Client: The target is bacterial tRNA-specific adenosine deaminase: MKNSNDEDLKWMRAALRQAAAAERREEVPVGSVVVLNGEIIGRGYNLRETSHDPTSHAEIRAIRQATRRLGDWRLDGATIYITLEPCLMCMGAIKNARISRLVFGASDPKQGASKLATRARAAKDGNDKPLEVCGGVLADEASVQLKNFFRHRRSKARRS

The starting minibinder is: NDLDEDLREDDEILPNITAEEALSDLRFLARRYGKDSRRFRRHARRYYERFRDEAGEQFLEILRQ

Consultant: All the structures and effects on binding here are computed, resting on a model's assessment of the interface rather than on measurement.

Client: If the binder's Glu21→Asp variant were made, would it lose its grip on the target?

Consultant: Yes, its grip is predicted to loosen. In helix 2 of the binder, Glu21 forms a salt bridge with target Arg17 and rests against target Ile40. With Asp, the model finds no reliable pose. The charge is the same but the side chain is a carbon shorter, so reach probably matters. The starting design remains the parent sequence.

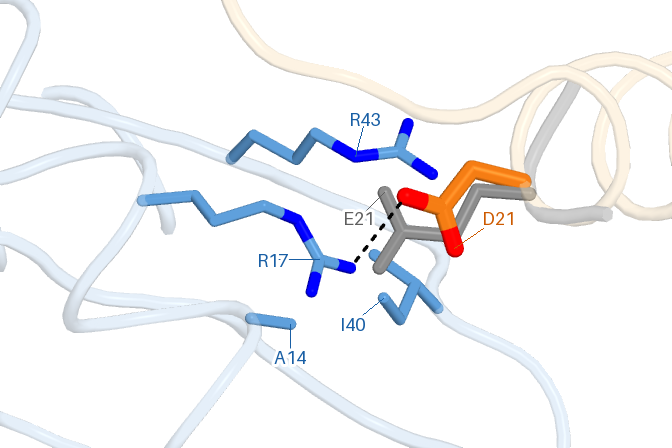
Glu21→Asp near target Arg17 and Ile40, with the old side chain gray, the new one orange and target residues blue. Each close-up shows one of several predicted models, with close polar atoms joined by dashes; the description keeps to bonds found in a majority of the models.

Client: Could you tell me whether Phe28→Glu is likely to hurt the interaction?

Consultant: Yes, the prediction is that it hurts. Phe28, also in helix 2, lies against target Ile41, Arg69 and Leu70, and the variant cannot be placed confidently. Glu might seem a good partner for that arginine, but it puts a charge beside greasy side chains that likely prefer the ring. Phe28 stays.

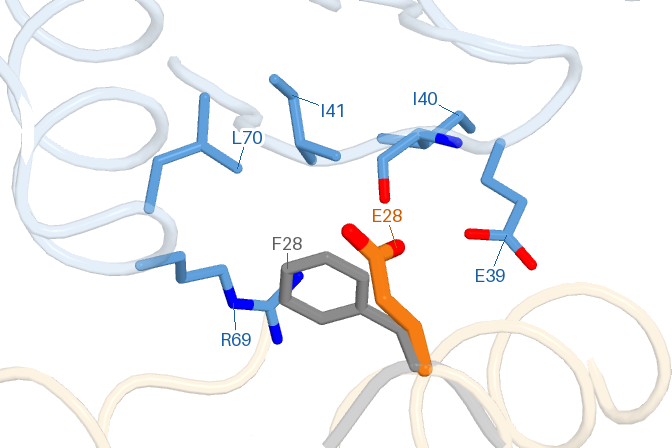
Phe28→Glu overlaid on the earlier pose, near target Ile41, Arg69 and Leu70.

Client: Is Glu21→Ala deleterious to binding?

Consultant: Yes, it is computed to be deleterious. Ala has no charge to offer target Arg17 and little length to cover target Ile40. No dependable complex emerges, plausibly for those reasons, and the swap is dropped.

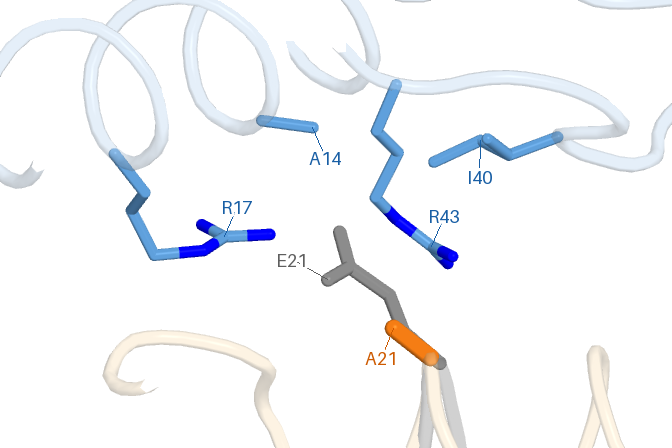
Glu21→Ala superimposed on the earlier pose, beside target Arg17 and Ile40.

Client: I'm worried Asp6→Arg/Asp11→Gln/Thr18→Trp/Phe28→Asp might wreck binding. Should I be?

Consultant: Yes, binding is predicted to worsen. In the parent sequence, Asp6 has no steady contact, Asp11 pairs with target Arg68, and Thr18, in the loop between helices 1 and 2, leans on target Arg17. The variant's position is uncertain. An acid replacing Phe28 echoes the earlier loss with Glu, but any of these swaps could contribute, and none is kept.

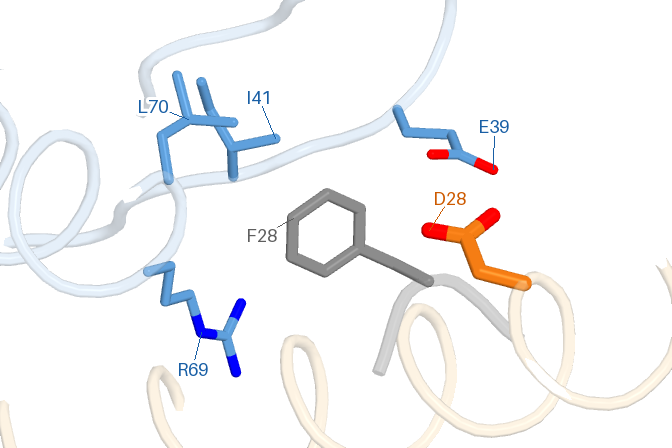
Phe28→Asp laid onto the earlier pose, with target Ile41, Arg69 and Leu70.

Client: Is the Asn16→Asp variant a stronger binder?

Consultant: No, it is modelled as weaker. Asn16, at the end of helix 1, lies against target Arg17 and hydrogen bonds to its backbone and to target Arg24. Asp yields no trustworthy pose despite those nearby positive charges. It cannot donate a side-chain hydrogen bond, and its charge may be costly to tuck against the target's helix. The parent sequence is unchanged.

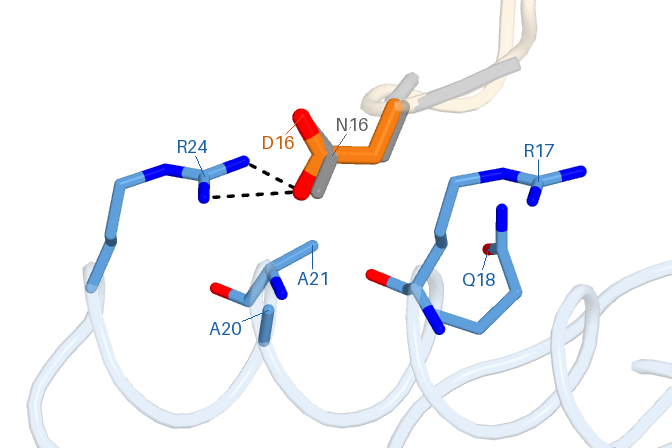
Asn16→Asp beside target Arg17, Ala20, Ala21 and Arg24.

Client: Does Asp2→Leu reduce binding?

Consultant: No, predicted binding holds about level. Neither residue touches the target consistently from this spot at the start of helix 1, which may be why such a different side chain is tolerated. With nothing gained, Asp2 stays.

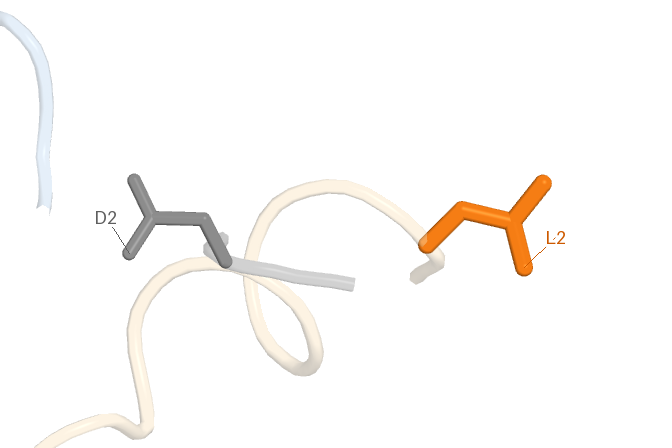
Asp2→Leu with the old binder laid onto the new pose, and no target residue near enough to draw.

Client: Would an Glu21→Arg swap cost the binder some grip?

Consultant: Yes, a looser grip is expected. The parent sequence's salt bridge gives way to a positive charge that would face target Arg17, and the model cannot settle on a pose. Together with Asp and Ala, this suggests that the position needs both length and negative charge. Glu21 is retained.

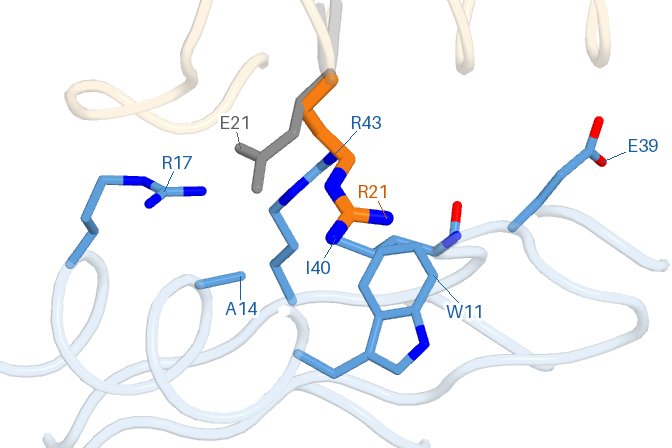
Glu21→Arg overlaid on the earlier pose, among target Arg17, Ile40 and Arg43.

Client: Is Glu9→Tyr/Ile17→Leu/Asp25→Ser/Arg39→Lys likely to hurt the interaction?

Consultant: Yes, it likely hurts, by the prediction. Glu9 only grazes target Gln65, and binder Arg39 only grazes target Arg68 and Arg69. Ile17 sits against target Arg43, while Asp25 forms salt bridges with target Arg43 and Arg69. The variant has no convincing placement. Losing Asp25's charge is my main suspect, though this step does not isolate it. The set is discarded.

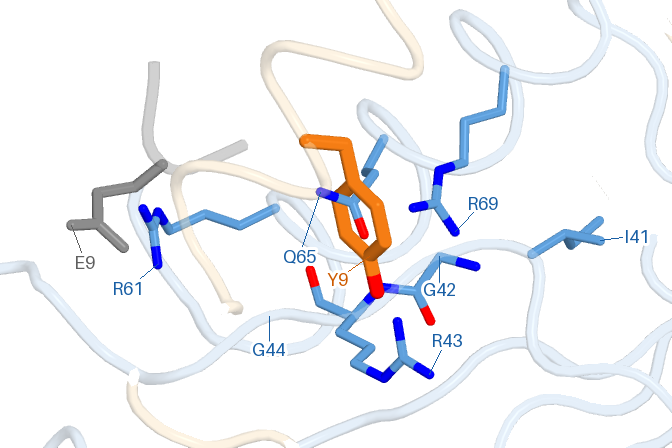
Glu9→Tyr superimposed on the earlier pose, near target Arg61, Gln65 and Arg69.

Client: Is Ile13→Val/Asn16→Tyr/Ile17→Leu/Ala44→Phe deleterious?

Consultant: No, it is predicted to be advantageous. Ile13 has no steady contact, whereas Val13 nestles against target Gln18 and Tyr45. Tyr16 gives up Asn's hydrogen bond to target Arg24, but has a backbone hydrogen bond with target Arg17 and spreads across target Arg17, Ala20, Ala21 and Arg24. Small alanines and the hydrocarbon stems of arginines make a plausible bed for a ring. Leu17 meets target Arg43 as Ile did, and position 44, in helix 3, stays clear of the target.

Other contacts along helix 1 shift too. Glu9 gains a salt bridge with target Arg68, and Asp10 gains one with target Arg69 and a hydrogen bond to target Gln65. Leu14 leaves target Arg43, and Pro15 leaves target Gln18 and Tyr45. No single swap can take the credit, and all four enter the parent sequence.

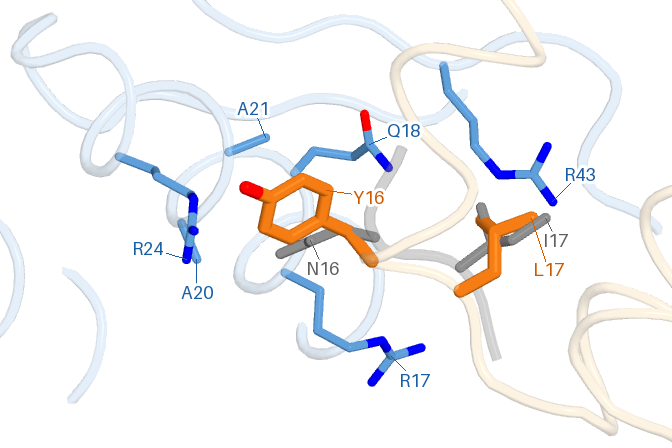
Asn16→Tyr and Ile17→Leu with target Arg17, Ala20, Ala21, Arg24 and Arg43.

Client: Should I worry that Glu9→Ser/Thr18→Val/Glu21→Lys/Phe28→His might wreck binding?

Consultant: Yes, predicted binding is far worse. The swaps remove the acids that pair with target Arg68 and Arg17, alter Thr18's light touch on target Arg17, and put a smaller, more polar ring by target Ile41 and Leu70. No reliable complex remains. Lys21 repeats the charge reversal seen with Arg, but the blame cannot be divided. None is carried forward.

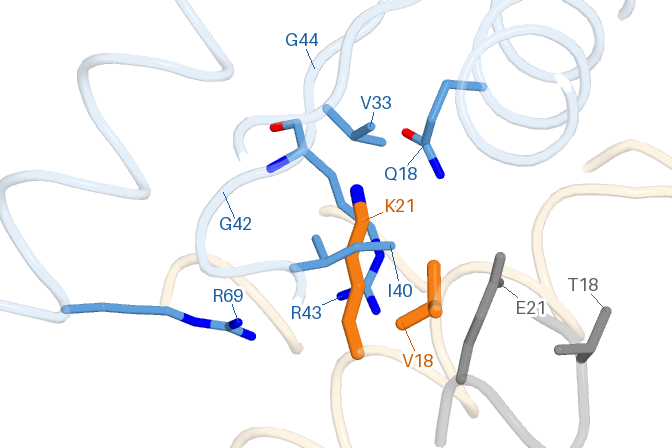
Glu21→Lys and Thr18→Val laid onto the earlier pose, with target Gln18, Ile40 and Arg43.

Client: Does Asp25→Glu make a stronger binder?

Consultant: No, it is computed to be much weaker. From helix 2, Asp25 bridges target Arg43 and Arg69, while the Glu variant has no well-defined pose. The charge is conserved, so the extra length may fit poorly between those arginines. Asp25 stays.

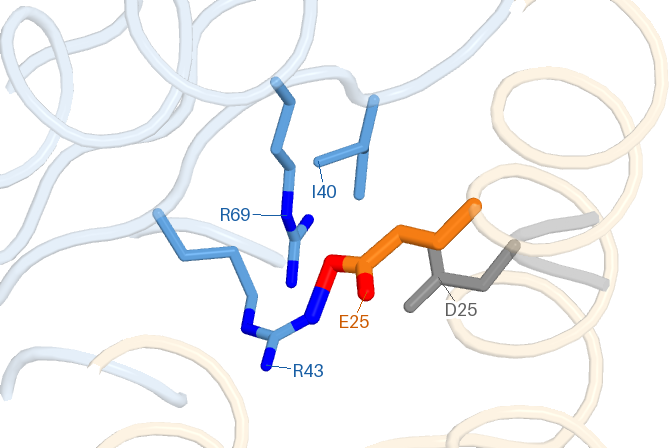
Asp25→Glu near target Ile40, Arg43 and Arg69.

Client: Does Arg32→Glu reduce binding?

Consultant: Yes, it reduces predicted binding. Arg32, late in helix 2, hydrogen bonds to the backbone of target Arg69 and Leu70, where a target helix ends. With Glu, the model is unsure where the binder sits. Helix ends like this expose carbonyl oxygens, which Arg can donate to and an acid would probably repel. Arg32 is kept.

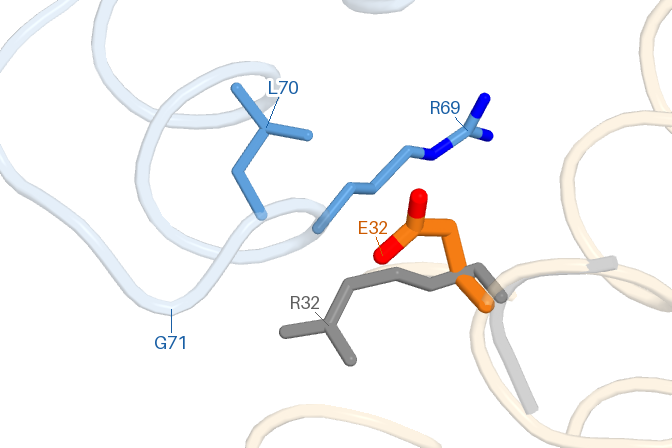
Arg32→Glu beside target Arg69, Leu70 and Gly71.

Client: If the Asp10→Thr variant were made, would it lose grip?

Consultant: No, its grip is predicted to tighten greatly. Asp10, in helix 1, has a hydrogen bond to target Gln65 and a salt bridge with target Arg69. Thr10 merely brushes that arginine, and binder Arg32 loses its bond to the same residue's backbone. These losses do not explain the gain. Perhaps a neutral residue eases repulsion in a very acidic stretch of the binder. Thr10 joins the parent sequence.

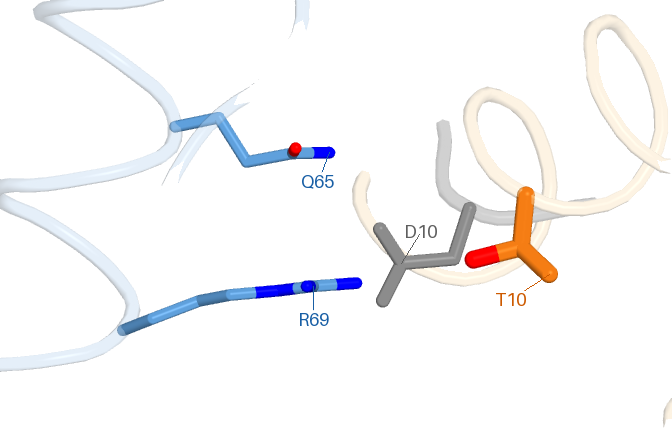
Asp10→Thr with target Gln65 and Arg69.

Client: With Thr10 in place, can you tell me whether Asp25→Glu is likely to hurt?

Consultant: Yes, it is still expected to hurt. This time there is a pose, and Glu25 keeps the salt bridges to target Arg43 and Arg69. Elsewhere, Tyr16 trades its backbone hydrogen bond with target Arg17 for a hydrogen bond to target Arg24. Thr18 settles against target Arg17 and Glu20 against target Lys10, while Asp2 loses a contact it has by now made with target Arg68. The longer acid may keep its partners only by nudging the binder into a less favorable position. Asp25 stays again.

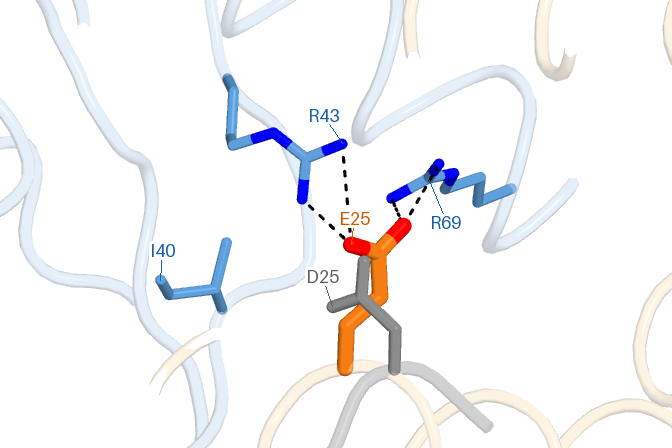
Asp25→Glu shown with target Ile40, Arg43 and Arg69.

Client: Is Thr18→Ala deleterious?

Consultant: Yes, severely so in the prediction. Thr18 makes only glancing contact with target Arg17, yet the Ala variant cannot be positioned with confidence. So slight a contact hardly accounts for this. Threonine just before a helix often caps it, so Thr18 may hold the loop and the start of helix 2 in shape. It is retained.

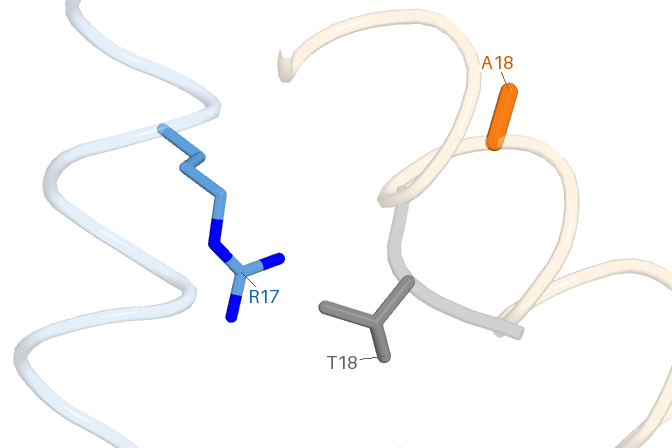
Thr18→Ala overlaid on the earlier pose, next to target Arg17.

Client: I'm worried about what Tyr33→Phe might do to binding. Should I be?

Consultant: No, it is predicted to enhance it. Tyr33, in helix 2, hydrogen bonds to the backbone of target Arg69, while Phe, lacking the hydroxyl, only skims that residue. Binder Arg32 regains its bond to that backbone, and Asp6 gains a salt bridge with target Arg68. Removing the hydroxyl may free the site for Arg32. Phe33 is carried forward.

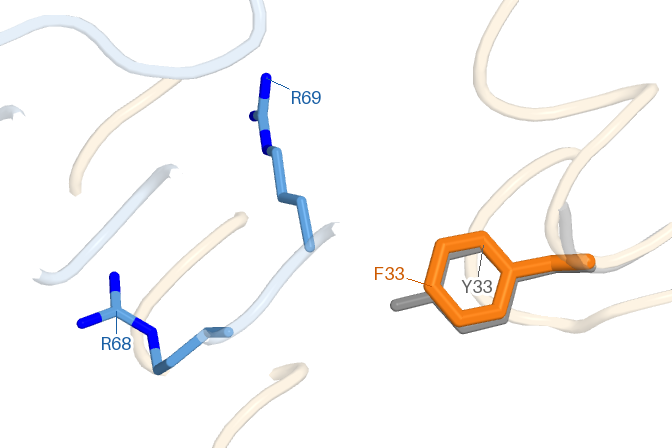
Tyr33→Phe near target Arg68 and Arg69.

Client: Which design comes out best overall?

Consultant: The one carrying Asp10→Thr/Ile13→Val/Asn16→Tyr/Ile17→Leu/Tyr33→Phe/Ala44→Phe. Its predicted binding is far better than the starting design's, and its interface is modelled with confidence.

Its sequence is: NDLDEDLRETDEVLPYLTAEEALSDLRFLARRFGKDSRRFRRHFRRYYERFRDEAGEQFLEILRQ

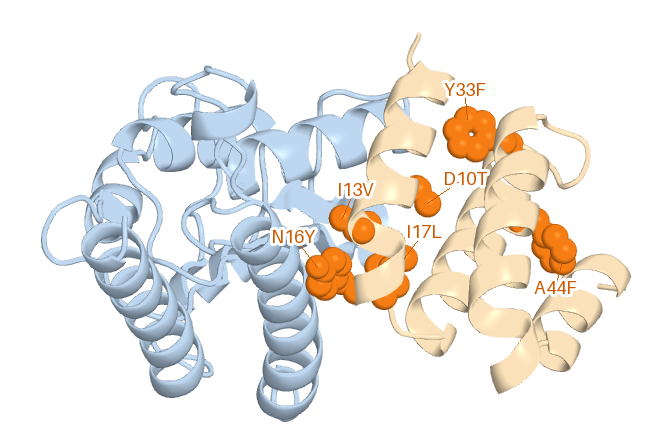
The whole final complex, with the target pale blue, the binder pale orange and side chains that differ from the start as orange spheres.

Client: What does this target want from a binder?

Consultant: The predictions favor acids placed precisely against an arginine-rich face, with nonpolar packing between them. On binder helix 2, that means the longer Glu at 21 for target Arg17 and Ile40, and the shorter Asp at 25 for target Arg43. Phe28 covers target Ile41, Arg69 and Leu70, Arg32 bonds to the backbone of the latter two, and Phe is preferred to Tyr at 33. Arg31 pairs with target Glu39, though no step tests it.

On helix 1, the final model has Glu5, Asp6 and Glu9 pairing with target Arg68, Glu12 with target Arg61, and neutral Thr10 hydrogen bonding to target Arg69. Val13 lies against target Gln18 and Tyr45, Tyr16 against target Arg17, Ala20 and Ala21, and the loop's Leu17 against target Arg43, although those three are supported only as part of a group.

The predictions argue against shortening Glu21 or reversing its charge, lengthening Asp25, and trimming Thr18 to Ala. They also discourage adding acids wherever a target arginine is near, since Asp at 16 and Glu at 28 or 32 all weaken modelled binding, and position 10 does better without one.